# Tuning an antibody Fv against a LytR/CpsA/Psr domain protein

The target was a LytR/CpsA/Psr regulator C-terminal domain-containing protein from Actinomycetes.

Target sequence: MPRTSIPVTKLSDAGVVDPVEQNGDPVNQHALANTGKTVLRVRNAHATLARTLTLVTPVTVGGKAVADTVVSVPATSTRTFGDLSRALYGTNVPVDVETSGLKLVAFEP

Starting Fv, numbered sequentially along each chain: VH: QVQLVQSGAEVKKPGASVKVSCKAFGYFGSILYLHWVRQAPGQGLEWVGWIDIKSGDTNYAQKFQGRVTMTRDTSISTAYMELSRLRSDDTAVYYCARQHYLYRYLDIWGQGTMVTVSS VL: DIQMTQSPSSVSASVGDRVTIACRASESIDDDLNWYQQRPGKAPQLLIYAAMVLKSGVPSRFSGSGSGTDFTLTINSLQPEDFATYYCQQTHQLPLTFGGGTKLEIK

Backbone model:
């Protein structure tokens, strides 16, 4: 099944209206278009449980797999990811979420 | 591949304590949470609690709070569950189980340890 | 604590039948529900997570549905190896609670 795209909002010096958060899709999972400057903000809406998000690294280096970035987002907290180098993450980053309670927003400068 | 092998069956008297071990074969560092689940003979599954393997932090079901202690020794890839002040209704098979790295489900289970509490 | 109620507690069915097992949560758990199969004398095995997602390697005759408080597990075209007890488990909040189980017996 194809992954659900994470909408990316282009920032401007006029400002942008905060976009509507996307619910995590643990059935199809996600894909994030990545310019190398793309920012992903993840909010955990669960009251008491940390929830896991994974940024999948599709590359191998020297014949060895590169470890995925696995992050536990604490209950009611937000984690913002940037510096997603295209050498490690490519131009279309697979993003795996544990639950629909992880809320996603992405930006591009 | 991770494999979980538990200590052998125990027979205990009421009021005693039992400590069940769960040894991981394979990469222990891949385990985020290790859960303990019990099942009394002919009964359903009951969640006892978990331990965060990296931090050592625990969470126990209220029913066991004050009687259960979960620990781990990363140097020998082994987790433990100790249950004190045993009573006959603690008679059960006790399982350790690894949580999947992304989802909160139990993807690898130990073989179970029968604990029998009888006078 | 969130209580998980399964029904029926047991069911008898024939090979080839369609069987439906219900699980109800005492409060909304969104889609944070697992289904496990336990064959006699064995540790449980995961069938379904996130209410409806089949674990890799699970036969397509198994399906899950529901969200919120009411969930079902369906087995289409029951096979002899499906004799087992089935448990739901919520993972929405601590403590992580199981349903009481549904024992599936072949006539």

All structures and binding effects here are model predictions, and experiments might show something different.

## 1. VH Tyr103→His

The first mutant, VH Tyr103→His in CDR-H3, ranked worse than the starting design. The tyrosine had hydrogen-bonded to target Gln29 and rested against target Glu98, whereas the histidine could not be placed reliably. Its smaller ring may have been a poor substitute, though the uncertain structure left that open. The start remained the incumbent, the best design so far.

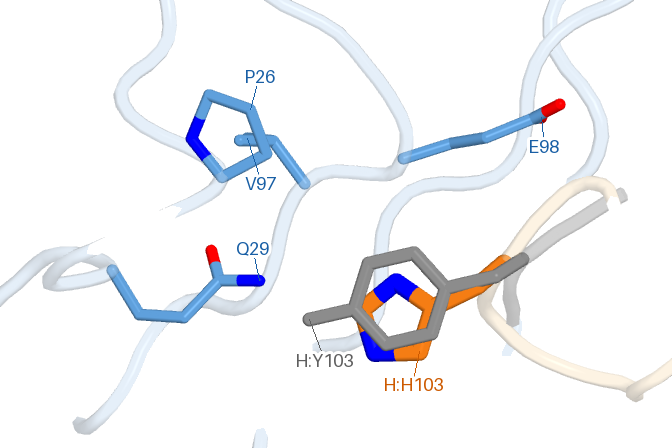
VH Tyr103→His, overlaid on the earlier design's pose, with the old side chain in gray, the new one in orange and target Pro26, Gln29, Val97 and Glu98 in blue. Only one of the repeated predictions is pictured each time, with dashes for its possible hydrogen bonds; the text goes by what most predictions agree on, which may be fewer bonds.

## 2. VH Leu102→Lys

VH Leu102→Lys, also in CDR-H3, was expected to enhance affinity greatly. Leucine had lain against target Thr52, Asp96, Val97 and Glu98, a largely polar and acidic surface. Lysine packed against target Thr54 and Asp96 and formed a salt bridge with the latter, while VH Tyr101 gained contact with target Val70. Giving the aspartate a charged partner probably explained the gain. This mutant became the incumbent.

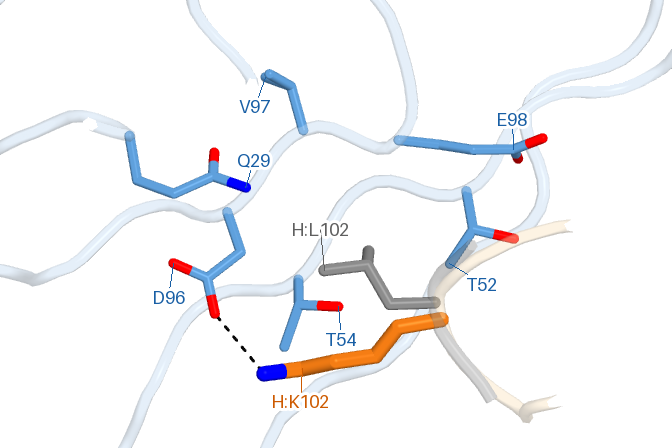
VH Leu102→Lys among target Gln29, Thr52, Thr54, Asp96, Val97 and Glu98.

## 3. VH Arg104→Ser / VL His92→Glu

The pair VH Arg104→Ser / VL His92→Glu was computed to be unfavorable and was dropped. In CDR-H3, the arginine had made a salt bridge with target Glu98 and a hydrogen bond to the backbone of target Ala50, despite lying near the positive target Arg51. Serine hydrogen-bonded to Arg51 and Glu98 instead, and VH Tyr103 stopped packing against Glu98.

In CDR-L3, VL position 92 traded its backbone hydrogen bond to target His46 for a side-chain one. The lost salt bridge was a possible cost, but this mutant alone could not separate the two mutations.

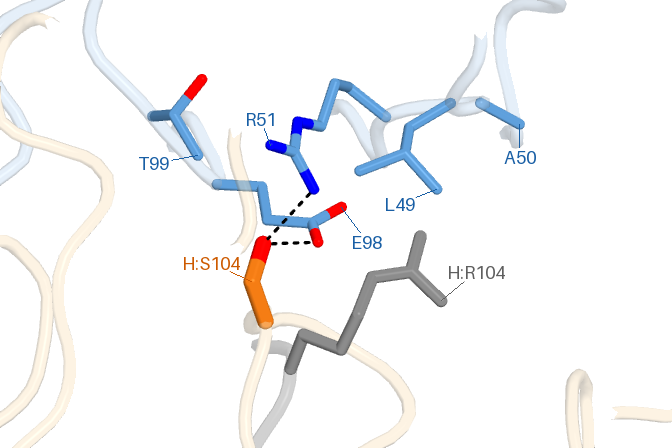
VH Arg104→Ser with target Leu49, Ala50, Arg51, Glu98 and Thr99.

## 4. VH Arg104→Tyr

VH Arg104→Tyr was predicted to be harmful. The ring leaned on target Leu49 and Glu98 but replaced neither the arginine's salt bridge nor its hydrogen bond. Next door, VH Tyr103 lost its contacts with target Gln29 and Glu98. Aromatic packing apparently could not repay the missing polar interactions and the disturbed neighbor, so arginine stayed.

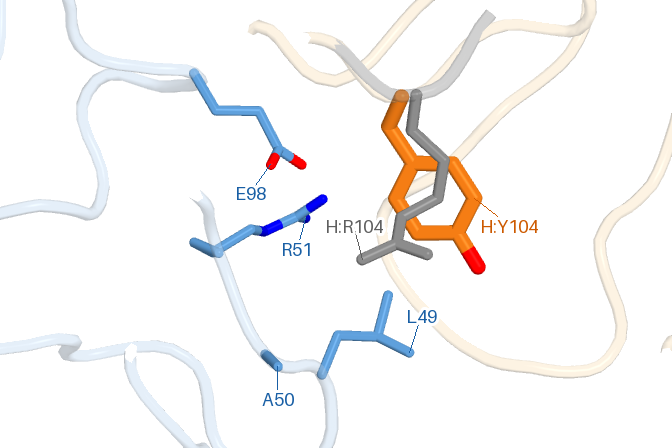
VH Arg104→Tyr beside target Leu49, Ala50, Arg51 and Glu98.

## 5. VL Thr91→Gln

With VL Thr91→Gln in CDR-L3, the design ranked far worse than the incumbent. Threonine had hydrogen-bonded through its backbone to target Arg51, while glutamine only grazed target Leu49, Arg51 and Glu98. Some packing appeared elsewhere, but VL Leu94 came away from target Leu49 and VH Lys102 lost its packing on target Asp96. The longer, neutral side chain seemed to unsettle the interface without finding a firm partner, and it was rejected.

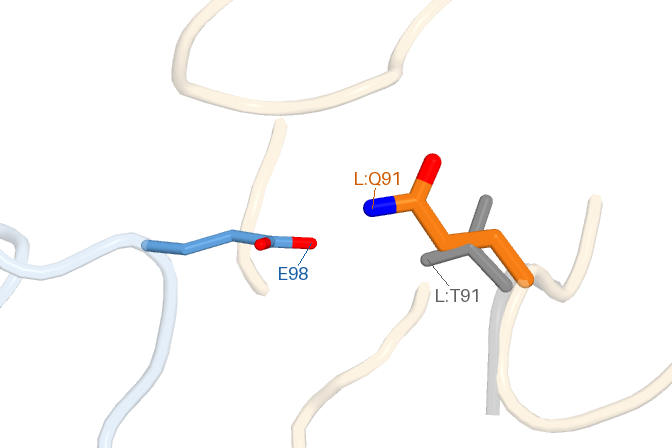
VL Thr91→Gln near target Glu98.

## 6. VH Tyr103→Lys

VH Tyr103→Lys was expected to reduce affinity sharply, so the incumbent stood. Where tyrosine had engaged target Gln29 and Glu98, the prediction offered no dependable position for lysine. Nearby acidic residues were evidently not enough to make a positive charge useful here, perhaps because a flexible chain could not support the loop as the broad ring had.

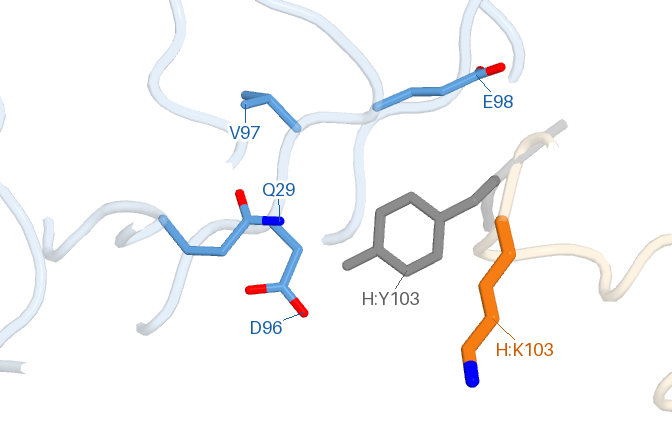
VH Tyr103→Lys with target Gln29, Asp96, Val97 and Glu98.

## 7. VH Arg104→His

VH Arg104→His ranked about level with the incumbent and was not adopted. Histidine gave up the salt bridge to target Glu98, but packed against that residue, hydrogen-bonded to it through both side chain and backbone, and also bonded to target Arg51. Among other shifts, VL Asp32 gained a hydrogen bond to target His46. This network, fuller than those of serine or tyrosine, may have offset the lost charge pair.

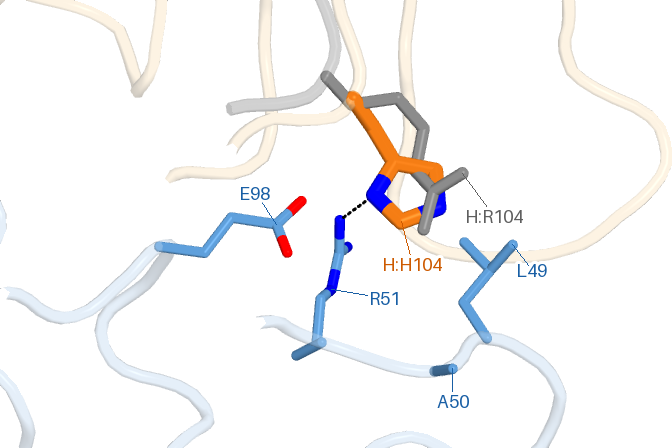
VH Arg104→His alongside target Leu49, Ala50, Arg51 and Glu98.

## 8. VH Tyr103→Thr / VL His92→Gln

Together, VH Tyr103→Thr / VL His92→Gln were computed to be strongly unfavorable, and neither was kept. The tyrosine had contacted target Gln29 and Glu98, and the histidine's backbone had bonded to target His46, but the placement of both replacements was uncertain. The result fitted the earlier sensitivity of VH position 103, although the VL mutation could have contributed.

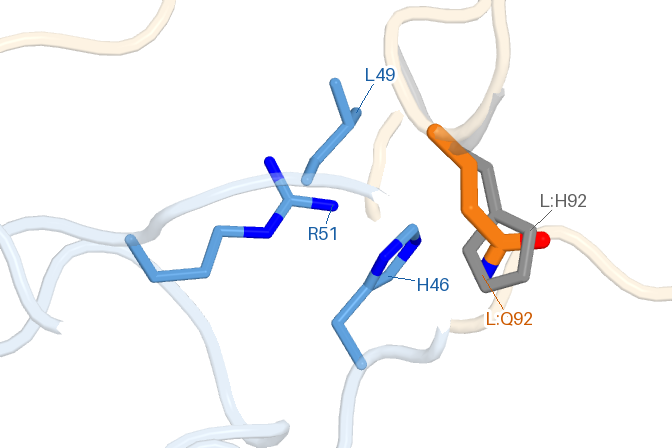
VL His92→Gln, superimposed on the earlier design's pose, with target His46, Leu49 and Arg51.

## 9. VH Leu32→Pro

In CDR-H1, VH Leu32→Pro was predicted to be harmless but no improvement. Neither residue made lasting contact with the target. Proline restricts the backbone and removes a hydrogen-bond donor, yet the loop appeared to tolerate it. The incumbent kept its leucine.

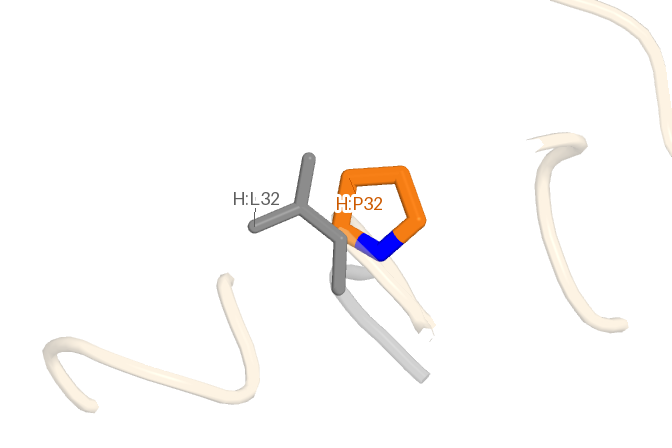
VH Leu32→Pro, with no target residue near enough to be drawn.

## 10. VL His92→Glu

On its own, VL His92→Glu was computed to be roughly neutral and was not carried forward. Glutamate kept the backbone hydrogen bond to target His46, added a side-chain bond to it and formed a salt bridge with target Arg51. Meanwhile, VH Lys102 lost its packing against target Asp96, which may have cancelled the benefit. The tie pointed to VH Arg104→Ser as the likelier liability in mutant 3.

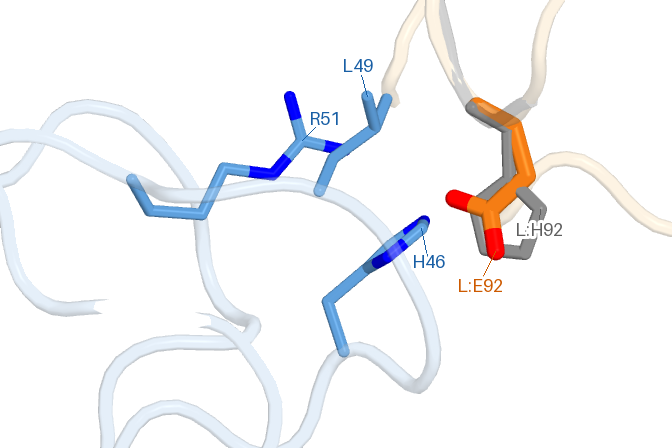
VL His92→Glu beside target His46, Leu49 and Arg51.

## 11. VL Met52→Trp

The CDR-L2 mutation VL Met52→Trp ranked worse and was discarded. Tryptophan lay against target Val27 just as methionine had, so its extra bulk reached no new partner. VH Lys102 again lost packing on target Asp96, but that had also happened in neutral mutants, and the contacts did not clearly explain the decline.

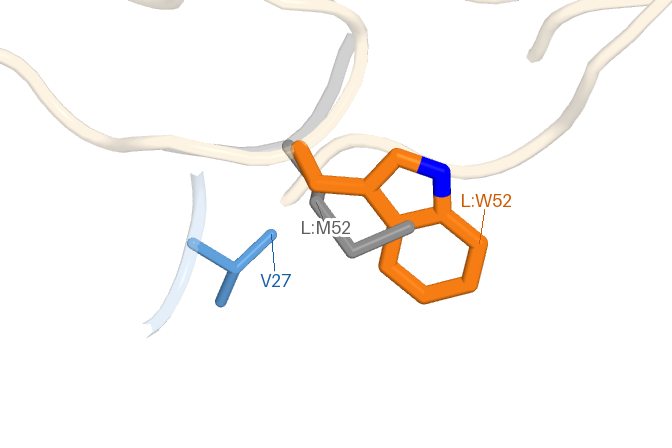
VL Met52→Trp next to target Val27.

## 12. VL Val53→Lys

VL Val53→Lys was expected to leave affinity about unchanged. Lysine preserved valine's packing on target Val27 and added a hydrogen bond to that loop residue's backbone. VL Asp32 gained contact with target Thr99, while VL Met52 lost contact with Val27. The exchanges seemed to balance, and the incumbent was retained.

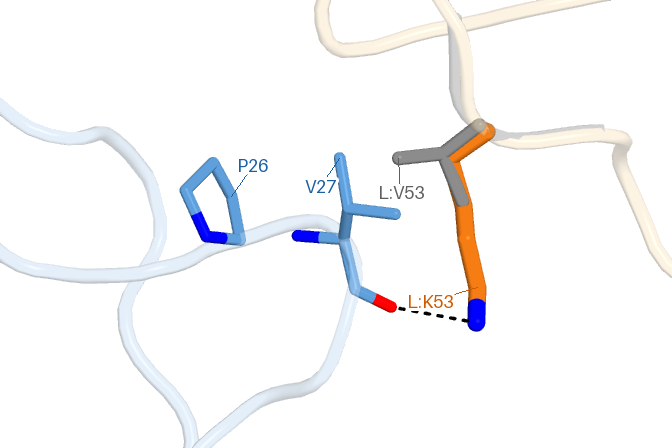
VL Val53→Lys with target Pro26 and Val27.

## 13. VH Leu32→Glu

Introducing a negative charge with VH Leu32→Glu left the ranking essentially the same. Like leucine and proline, glutamate found no steady partner on the target. Similar results from three such different residues suggested that this position contributed little to the interface. Leucine stayed.

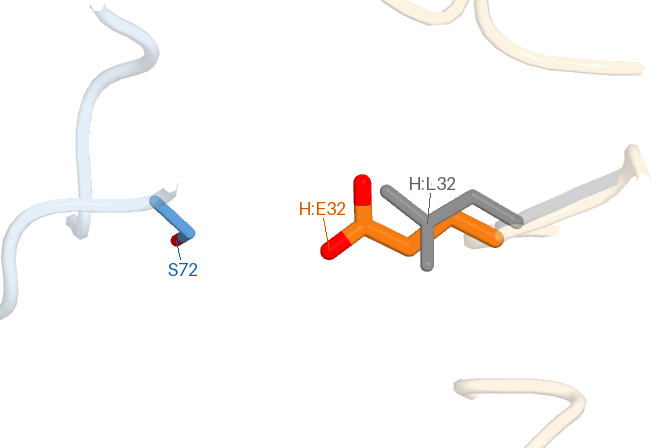
VH Leu32→Glu, shown with target Ser72.

## 14. VL Thr91→Lys

VL Thr91→Lys was predicted to be helpful and joined VH Lys102 in a new incumbent. Lysine kept the backbone hydrogen bond to target Arg51 and added a salt bridge to target Glu98. VH Arg104 rearranged, exchanging its hydrogen bond to the target Ala50 backbone for one to target Thr52 and packing against Ala50 and Arg51. VL Met52 lost contact with target Val27.

Because glutamine had ranked far worse here, length alone was unlikely to be the benefit. A positive charge able to reach Glu98 was the more plausible reason.

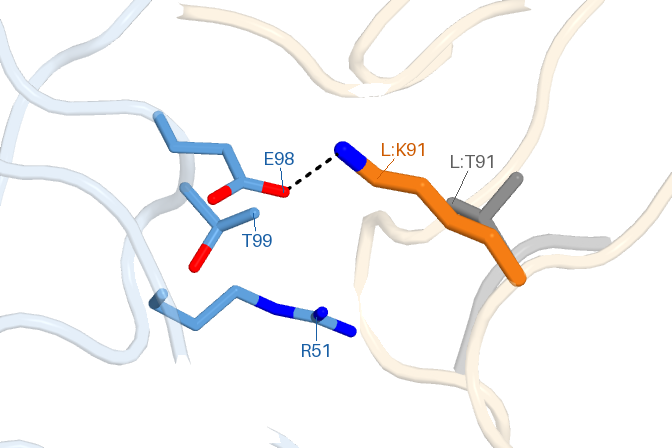
VL Thr91→Lys among target Arg51, Glu98 and Thr99.

## 15. VH Tyr101→Ile / VL Val53→Ala

The double mutant VH Tyr101→Ile / VL Val53→Ala ranked better and became the incumbent. Both smaller side chains kept their predecessors' partners, isoleucine on the target's strand residue Val70 and alanine on target Val27. VH Tyr103 lost its contacts with target Gln29 and Glu98, and in this design it hydrogen-bonded to target Asp96. Compact aliphatic groups may have fitted the two valines more comfortably, but the contacts gave no clear explanation, and neither mutation could be credited alone.

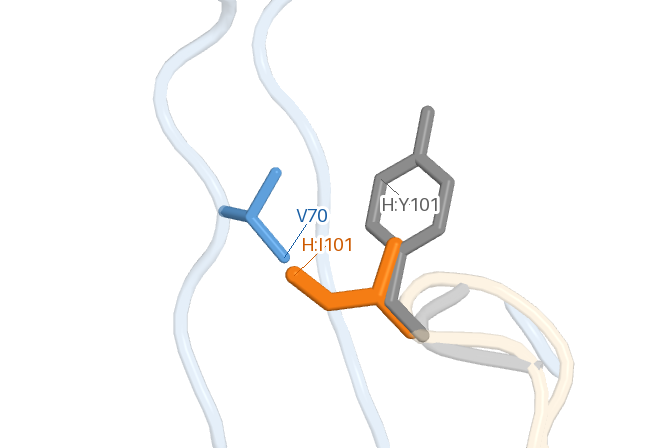
VH Tyr101→Ile beside target Val70.

## 16. VL Asp31→Gln

VL Asp31→Gln in CDR-L1 was expected to reduce affinity and was not kept. Aspartate had nestled against target Ser100, hydrogen-bonding to both its side chain and its backbone, whereas glutamine merely brushed it. VH Arg104 no longer sat near the like charge of target Arg51, but any relief was insufficient. A short carboxylate probably matched this target loop better than a longer amide.

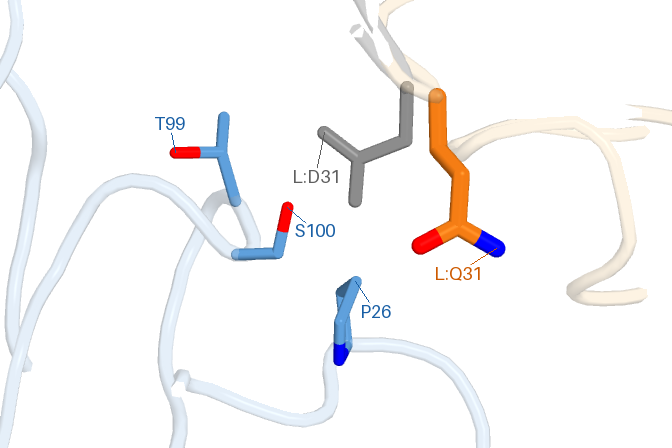
VL Asp31→Gln with target Pro26, Thr99 and Ser100.

## The final design

Mutant 15 was the best overall, carrying VH Tyr101→Ile / VH Leu102→Lys / VL Val53→Ala / VL Thr91→Lys. It ranked far better than the start, and its interface was predicted with confidence.

Final Fv: VH: QVQLVQSGAEVKKPGASVKVSCKAFGYFGSILYLHWVRQAPGQGLEWVGWIDIKSGDTNYAQKFQGRVTMTRDTSISTAYMELSRLRSDDTAVYYCARQHIKYRYLDIWGQGTMVTVSS VL: DIQMTQSPSSVSASVGDRVTIACRASESIDDDLNWYQQRPGKAPQLLIYAAMALKSGVPSRFSGSGSGTDFTLTINSLQPEDFATYYCQQKHQLPLTFGGGTKLEIK

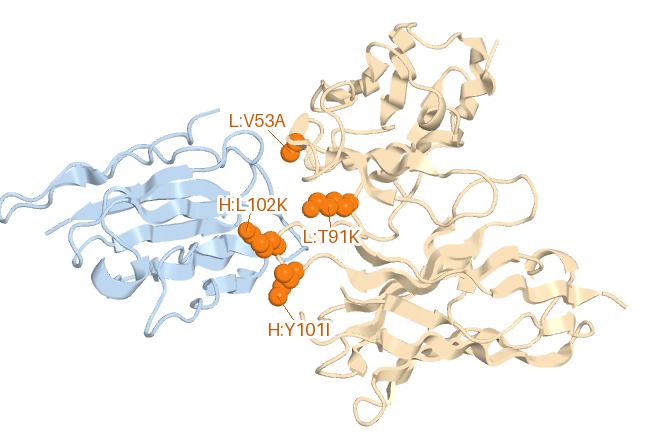
The whole final complex, with the target in pale blue, the binder in pale orange and side chains that differ from the start as orange spheres.

## What this target wants from a binder

Above all, the predictions favored well-placed positive charges facing the target's acidic residues: VH Lys102 for Asp96, and VL Lys91 with VH Arg104 for Glu98. Histidine was a comparable option at VH position 104, while VH position 103 preferred tyrosine to everything tried.

Around that center, the favored design used short acidic side chains, with VL Asp31 hydrogen-bonding to target Ser100 and the never-varied VL Asp32 pairing with target Arg51. Aliphatic residues covered the nonpolar spots: VH Ile101 on target Val70, VL Ala53 on target Val27 and VL Leu94 on target Leu49.

The predictions argued against replacing VH Tyr103, against tyrosine and probably serine at VH position 104, against glutamine at VL positions 31 and 91, and against tryptophan at VL position 52. Added charge at VH position 32 or VL positions 53 and 92 brought no predicted gain, so even a new hydrogen bond or salt bridge had to be weighed against what shifted elsewhere.